Substitutions in an antibody Fv against Cgl0243/cg0297

The target was the nucleoid-associated protein Cgl0243/cg0297 of Corynebacterium glutamicum.

Target sequence: MTQPDMSQILAQAQQMQAQLQAAQQEILATTVVGNAGNGLVTVTMAGNGEVSAVTVDPKVVDPEDVETLQDLLLGAFKDAHNKVANVAEEKMGPLSQGMGGLF

Starting Fv, numbered sequentially along each chain: VH: QVQLVQSGGEVKKPGASVKVSCKASGYTFTDYIISWVRQAPGQGLEWMGWINPKNGESKYAQKVQGRVSMTIDTHTSTANMELRSLRSDDTAVYYCAKGGSLKDKFGSKGDLSVWGQGTTVTVSS VL: DVVMTQSPLSLPVTLGQPASISCRSSQSLQIGIYPDPLSWFQQRPGQSPRRLIYKASTRDSGVPDRFSGSGSGTDFTLKISRVEAEDVGVYYCMQSLYFPVTFGGGTKVEIK

In silico complex, binder last:
């Protein structure tokens, strides 16, 4: 083992750790809004999955049709979850390419 | 039926080399990472490195960098690990392990789902 | 390197009683909503390690439901709801997010 090889390996490891930590911070700082029914129901979600707000348009609040409200709520939560997952994929994608598939 | 079968134990002198083989069966060999882990007598587990069996790319832990070579033979579904310039503190049981899928993301590739039976390497003068 | 710290190092337990093992990571393993890449292994005397839990809380195939994993970020726990004689061995946590992959120091579970 030579000095240059050790230095290059250490530098690459430190860069990868810093990039991963930065991506973790960017993902945690993300807030998304999932919606269903063109905004009839919205869910505000942080990058770690914590929900901070839910909005429901009064015209979908019908005691005789609770199923539609439940479906819209489920759709809004799923949409928010997918948006947060996509942010994680976008922030981590460059790191995966640089690792030759080992990341 | 996933199985990793390793070569037999070896006794080596300091300065020699050892090659441990790991034959995989029961899954598509080229779709999953192979990792190597060792365990000195009475000690915990120490990760040595991993190899992508599809393209042959490998990464090694710093402690063994420069002394280790990990290789793949896709025809026989066999992973090999060679450790050179052996020292007495290389005495350990050496394990191969099936990692995560090459399609897995965000740390799942580095998991260790199935382990070989282990190969004891004893380095003594 | 990410340091994985387990406690306790030795865990004498009474048969049929619960057991709990702690694992702490020196770096957060959280990656948004993706499962934390934290695994638990059991090594019975004289045997190879066996994976019990992966992705922090997912039980591996064939693992009894008395084993459960929990936690996120830096703090993780393996629980055995009712210890059986076959649970004797050393338990290791492992993180696979940061290079190099690192293990905890192990927790030896014994029947008292």
């Amino acid at each position: 083992m030579t000095q240059p090889d050790m230095s290059q390996i250490l530098a690459q490891a430190q860069q990868m750790q810093a990039q991963l930590q930065a991506a973790q911070q960017e993902i945690l700082a993300t807030t998304v809004v999932g919606n269903a029914g063109n905004g009839l129901v919205t869910v505000t979600m942080a990058g770690n999955g914590e929900v901070s707000a839910v909005t429901v348009d009064p015209k979908v609040v019908d005691p005789e049709d609770v199923e539609t409200l439940q479906d819209l709520l489920l759709g809004a939560f799923k949409d928010a979850h997918n948006k947060v997952a996509n942010v994680a994929e976008e922030k981590m994608g460059p790191l995966s390419q640089g690792m030759g598939g080992l990341f | 039926q996933v199985q990793l079968v390793q070569s037999g134990g070896e006794v080596k002198k300091p300065g020699a080399s050892v090659k441990v083989s790991c034959k995989a069966s029961g899954y598509t060999f080229t779709d999953y990472i192979i990792s190597w882990v060792r365990q000195a007598p009475g000690q915990g587990l120490e990760w040595m490195g991993w190899i992508n069996p599809k393209n042959g790319e490998s990464k090694y832990a710093q402690k063994v960098q420069g002394r280790v070579s990990m290789t793949i033979d896709t025809h026989t579904s066999t992973a090999n690990m060679e450790l050179r310039s052996l020292r007495s503190d290389d005495t350990a049981v050496y394990y191969c392990a099936k990692g995560g899928s090459l399609k897995d993301k965000f740390g799942s590739k580095g998991d260790l789902s199935v382990w070989g039976q282990g190969t004891t390497v004893t380095v003594s003068s | 390197d990410v340091v994985m710290t387990q406690s306790p190092l030795s865990l004498p337990v009474t048969l049929g009683q619960p057991a709990s093992i702690s694992c702490r990571s020196s770096q957060s393993l959280q990656i948004g909503i993706y499962p934390d890449p934290l695994s638990w292994f059991q090594q019975r005397p004289g045997q190879s390690p066996r994976r019990l839990i992966y992705k922090a809380s997912t039980r591996d195939s064939g693992v009894p439901d008395r084993f459960s994993g929990s936690g996120s970020g830096t703090d993780f726990t393996l629980k055995i709801s009712r210890v059986e004689a076959e649970d004797v061995g050393v338990y290791y946590c492992m993180q696979s997010l940061y290079f190099p992959v690192t293990f905890g120091g192990g927790t030896k579970v014994e029947i008292k």

All structures and binding effects here were computed, not measured, and could be mistaken.

The first variant combined heavy K105S and K109W, both in CDR-H3. K105 had formed a salt bridge with target E89, while K109 had hydrogen-bonded to the backbone of target G101 and lain against L102. The change seemed to hurt predicted binding badly, and the starting design remained the incumbent. No reliable pose emerged. Serine cannot make the salt bridge and tryptophan lacks lysine's flexible reach, so either could have been responsible.

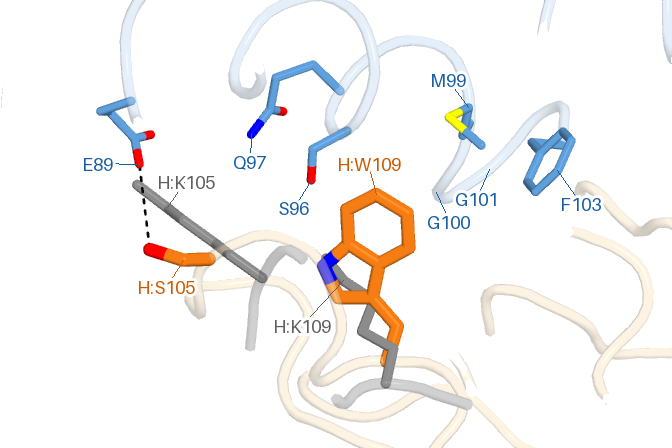
Heavy K105S and K109W near target E89, S96 and G101, with old side chains gray, new ones orange and target residues blue. Dashes in these pictures mark polar contacts in a single prediction; the discussion ignores those that don't recur across predictions.

Light G32T was paired with light L97Y. G32, in CDR-L1, had grazed target I27, G47 and N48, and L97, in CDR-L3, had rested on target L20. This variant was predicted to be a far weaker binder than the incumbent. Its placement was uncertain. Both substitutions added bulk, which may have crowded the target.

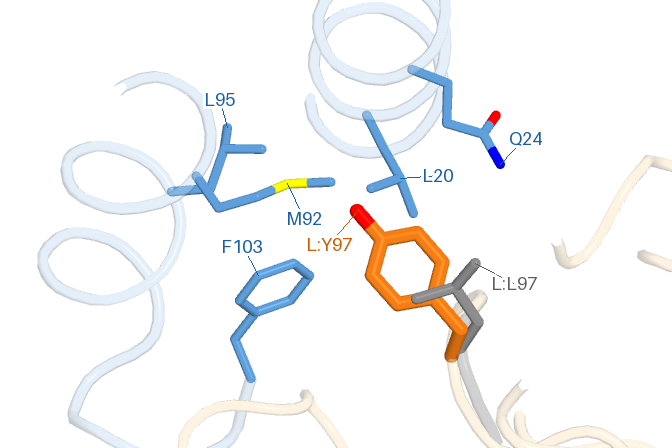
Light L97Y near target L20, Q24 and F103, with the variant laid onto the earlier pose.

Heavy K109T came with light S28K. K109 had bonded to the backbone of target G101, and S28, in CDR-L1, had used its own backbone to hydrogen-bond to target Q24. Predicted affinity went sharply down. The model found no convincing arrangement. A backbone bond can survive a new side chain, so the shortening at heavy 109 was the more natural suspect, though it was not tested alone.

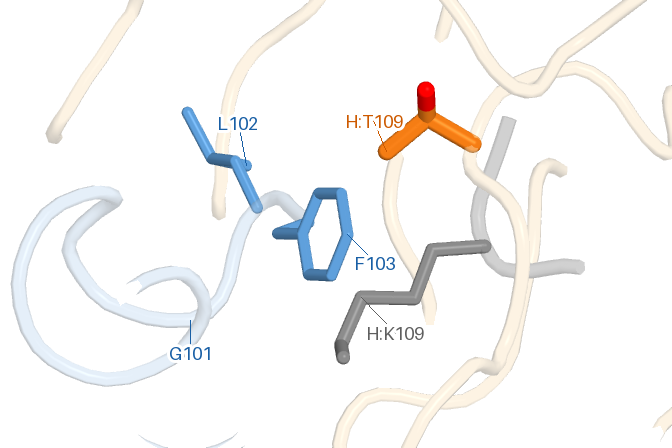
Heavy K109T near target G101, L102 and F103, with the variant laid onto the earlier pose.

Next came heavy N55D with light Y34F. N55, in CDR-H2, had only brushed target G100. Y34, in CDR-L1, had covered target A85 and A88 and hydrogen-bonded to E89. What the pair did to modelled binding was weaken it. D55 made no lasting contact, and F34 met the same three residues without the hydrogen bond. The pose shifted, bringing heavy F106 onto target F103 but breaking the heavy K105 salt bridge and contacts with target M6 and M99. Losing both polar links to E89 may have contributed.

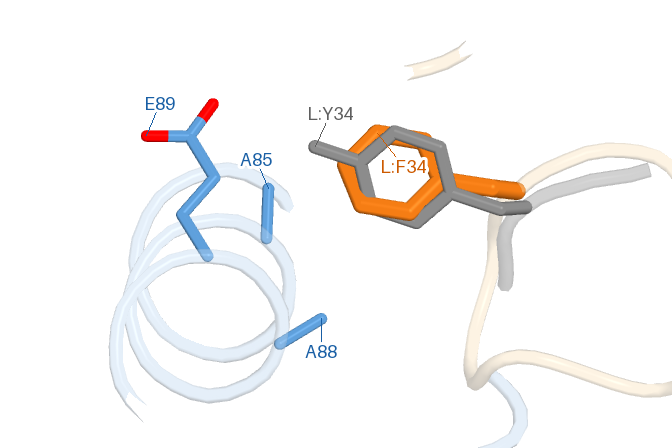
Light Y34F beside target A85, A88 and E89.

Light Y34F was then combined with light L97V. The tyrosine had contacted target A85, A88 and E89, and the leucine target L20. Swapping in these two was expected to leave a weaker binder. No dependable pose was obtained. Valine may have been too short to reach L20, although Y34F had now featured in two setbacks.

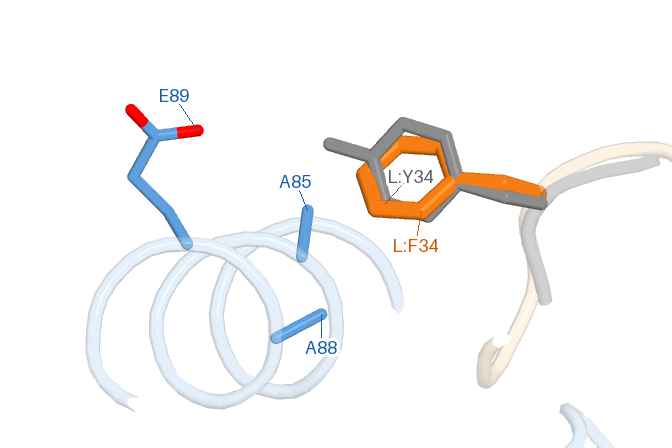
Light Y34F with target A85, A88 and E89.

Light I33S was tried with light L97I. I33, in CDR-L1, had nestled against target H81, V84 and A85, and L97 against target L20. The change seemed to do heavy damage to predicted binding. The complex was poorly defined. Serine probably offered too little nonpolar surface for that helical patch, and isoleucine, branching closer to the backbone than leucine, may have fitted poorly at 97.

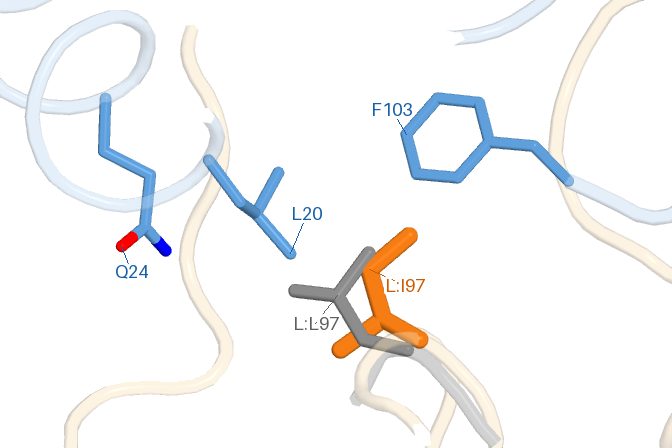
Light L97I near target L20, Q24 and F103, with the variant laid onto the earlier pose.

Light Q27E and I33M both lay in CDR-L1. Q27 had hydrogen-bonded to target Q21, and I33 had sat on target H81, V84 and A85. The variant was computed to bind much more weakly than the incumbent. It could not be placed with confidence. Glutamate gives up glutamine's ability to donate a hydrogen bond, and methionine is longer and floppier than isoleucine; either might have mattered.

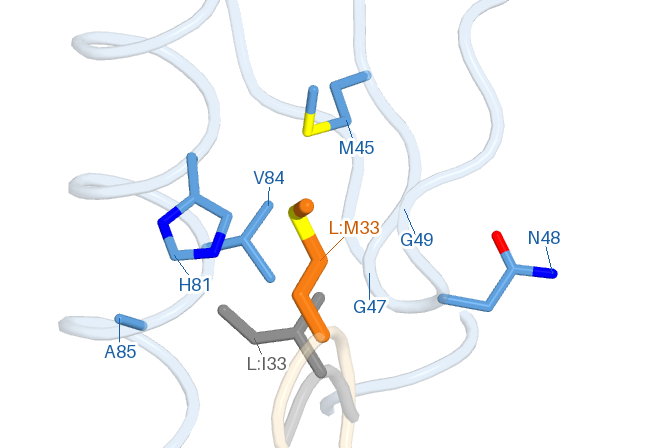
Light I33M among target N48, H81, V84 and A85.

Light S28I accompanied light I33T. S28 had made the backbone bond to target Q24, and I33 had occupied the patch around target V84. The affinity prediction fell steeply. Again there was no trustworthy pose. Threonine kept the branched shape but introduced a hydroxyl, plausibly a poor match for valine and alanine, while isoleucine at 28 may have strained the loop.

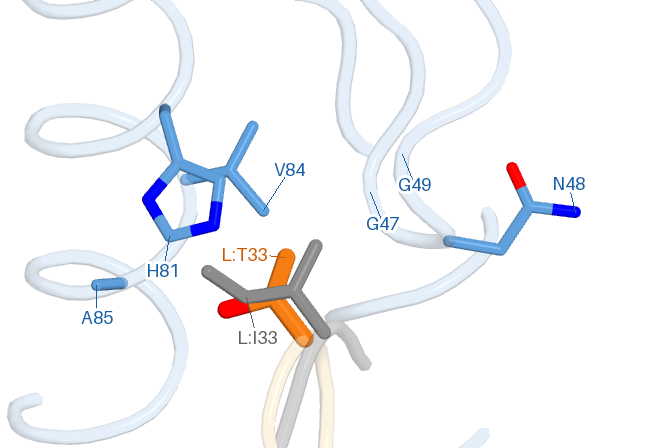
Light I33T near target N48, H81, V84 and A85, with the variant laid onto the earlier pose.

Light I33V and Y34L altered neighbouring residues. I33 had touched target H81, V84 and A85, and Y34 had touched target A85 and A88 while bonding to E89. Their predicted effect was to strengthen binding, and this variant became the incumbent. V33 kept its predecessor's contacts and added target N48, while L34 lay against A85, A88 and E89 with no hydrogen bond. Heavy I33 and W50 gained target G100 and heavy F106 gained S96, though heavy K59 lost M99. The tyrosine's bond was evidently dispensable here. Two smaller aliphatic side chains may have seated the loop better, but their contributions could not be separated.

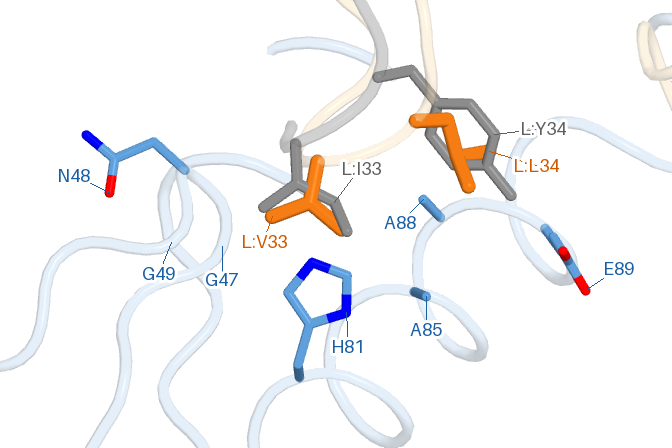
Light I33V and Y34L near target N48, H81, A85, A88 and E89.

On that background, light G32Q was joined by light Y98L. G32 had skimmed target I27, L28 and G47. Y98, in CDR-L3, had spanned target Q17, L20 and Q21 and hydrogen-bonded to Q24. Swapping these in left a far weaker binder in the prediction. No clear binding mode remained. Leucine lacks both the broad ring and the hydroxyl, and position 32 may have had no room for a side chain.

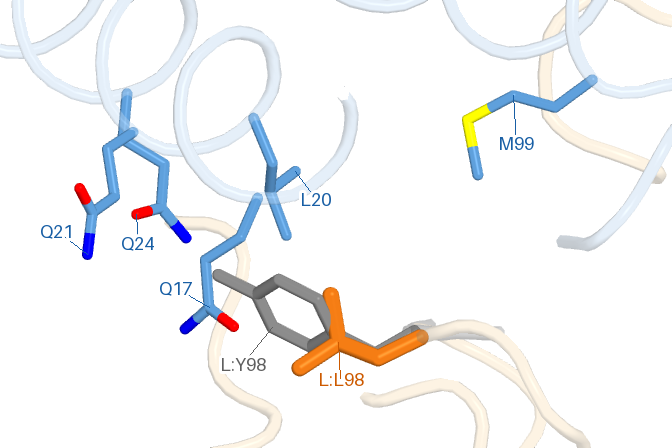
Light Y98L beside target Q17, L20, Q21 and Q24.

Heavy K105Y was combined with light S28L. K105 had paired with target E89, and the S28 backbone with target Q24. The change seemed to hurt modelled binding. L28 preserved the backbone bond, whereas Y105 exchanged the salt bridge for contact with target Q97. Heavy I33 lost target G100, and heavy G107 lost a backbone hydrogen bond to target F103. The cost probably arose on the heavy side, where the contacts changed.

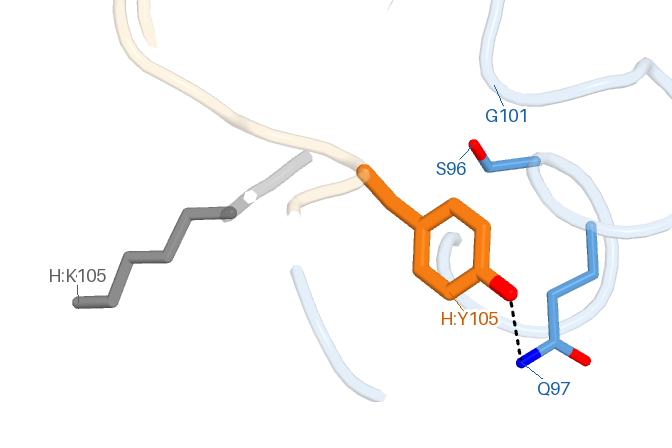
Heavy K105Y near target S96, Q97 and G101, with the old binder laid onto the new pose.

Heavy F106Y was paired with light V33Y. F106, in CDR-H3, had pressed against target M92, S96 and F103, and V33 against target N48, H81, V84 and A85. This variant was a far weaker predicted binder than the incumbent. It adopted a different pose, with Y33 on target K78 and N82 and Y106 only glancing off target D71 and L74. A ring at light 33 may have been too large for the original site.

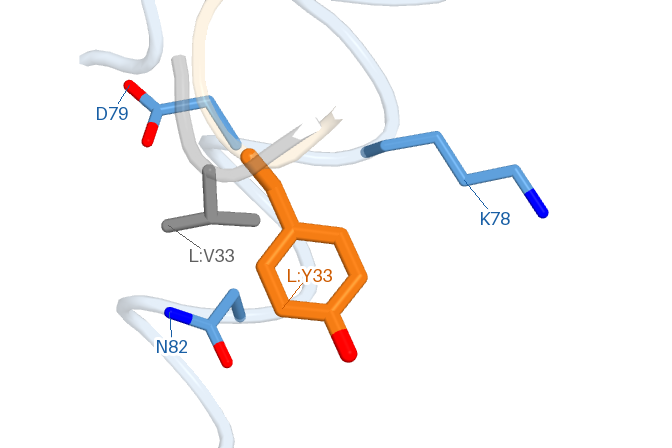
Light V33Y near target K78, D79 and N82, with the old binder laid onto the new pose.

Light S28N came with light L34K. S28 had held target Q24 through its backbone, and L34 had lain across target A85, A88 and E89. Computed affinity dropped a long way. The pose was unresolved. Lysine might in principle have paired with E89, but placing a charge over two alanines may have cost more than that could repay.

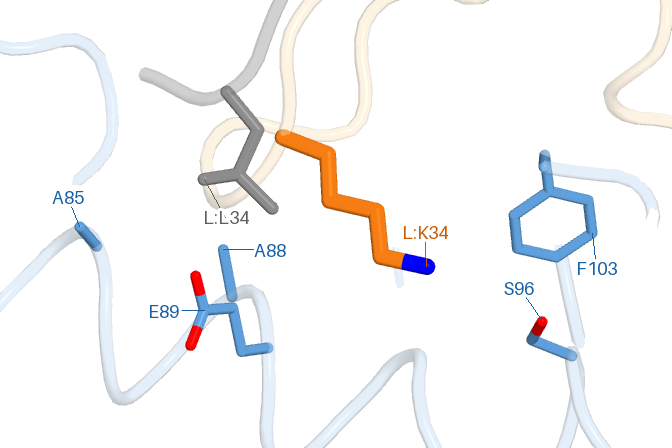
Light L34K near target A85, A88 and E89, with the variant laid onto the earlier pose.

Heavy F106L was tried with light L29Q. F106 had contacted target M92, S96 and F103, while L29, in CDR-L1, had hardly reached target Q24. What they did to predicted binding was strengthen it, making this the new incumbent. L106 retained only M92, and Q29 stayed marginal. Heavy I33, N52 and E57 all gained target M99, while heavy contacts with G100 and the backbone bond to F103 disappeared. The benefit may have come from the target's tail resettling with its methionine better enclosed, though neither substitution could be credited alone.

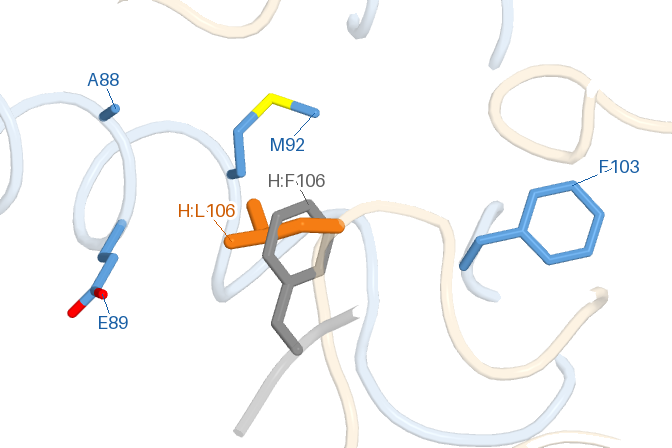
Heavy F106L near target A88, E89, M92 and F103, with the old binder laid onto the new pose.

Heavy D104E and L106T were then made in that design's CDR-H3. D104 had had no persistent target contact, and L106 had leaned on target M92. Swapping them in was predicted to leave an about equally good binder, so the incumbent stood. E104 also stayed clear of the target. T106 kept M92 and added a hydrogen bond to target E89, but heavy I33, N52 and E57 lost target M99. The gain and losses may have cancelled.

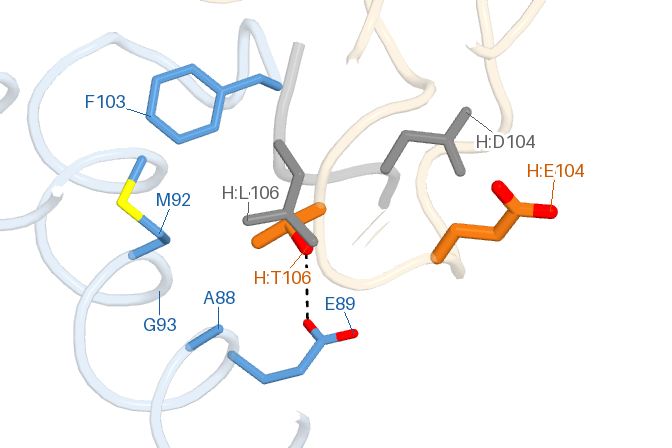
Heavy D104E and L106T near target E89, M92 and F103.

Heavy D104E was also combined with heavy G110V. Neither original CDR-H3 residue had touched the target consistently. The change seemed to help predicted binding, and the variant replaced the incumbent. E104 still made no stable contact, V110 just grazed target L102, and light L34 lost target A85. These contacts did not explain the gain. Valine may have stiffened the loop beside heavy K109, but a contribution from E104 could not be excluded.

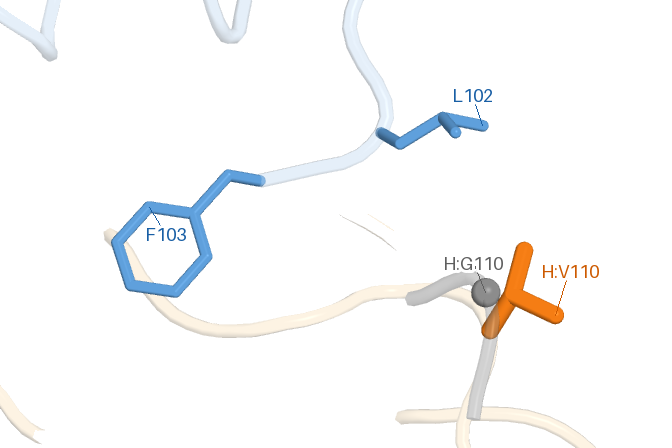
Heavy G110V beside target L102 and F103.

That variant was the best overall, carrying heavy D104E, F106L and G110V and light L29Q, I33V and Y34L. It was predicted to bind far better than the starting design, with a confidently modelled interface.

Final sequence: VH: QVQLVQSGGEVKKPGASVKVSCKASGYTFTDYIISWVRQAPGQGLEWMGWINPKNGESKYAQKVQGRVSMTIDTHTSTANMELRSLRSDDTAVYYCAKGGSLKEKLGSKVDLSVWGQGTTVTVSS VL: DVVMTQSPLSLPVTLGQPASISCRSSQSQQIGVLPDPLSWFQQRPGQSPRRLIYKASTRDSGVPDRFSGSGSGTDFTLKISRVEAEDVGVYYCMQSLYFPVTFGGGTKVEIK

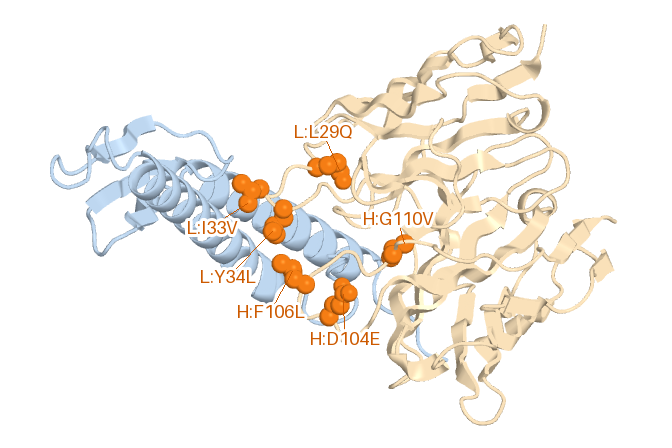
The whole final complex, with the target pale blue, the binder pale orange and side chains that differ from the start as orange spheres.

The predictions favored a binder that gripped the target's helices mainly with the light chain and gathered its glycine-rich tail between both chains. On the helix running from target H81 to M92, they favored compact aliphatic residues: valine at light 33, leucine at light 34, isoleucine at light 31 and leucine at heavy 106, where threonine also appeared tolerable. Along target Q17 to Q24, the best design kept light L97 and Y98 for packing, with hydrogen bonds from light Q27, Y98 and the backbones of S28 and Q30.

At the tail, heavy I33, W50, N52, E57 and K59 surrounded target M99, while light-chain nonpolar residues, including L97, F99 and V101, covered target L102 and F103. The long, charged side chain of heavy K109 suited the tail's exposed backbone, bonding to target S96, G98 and G101.

Since substitutions always came in pairs, the cautions are inferences. The predictions disfavored variants with polar or large residues at light 33, phenylalanine or lysine at light 34, or any side chain tried at light 32. They also favored leaving light S28, L97 and Y98 and heavy K105 and K109 in place, although K105 made no clear contact in the final model.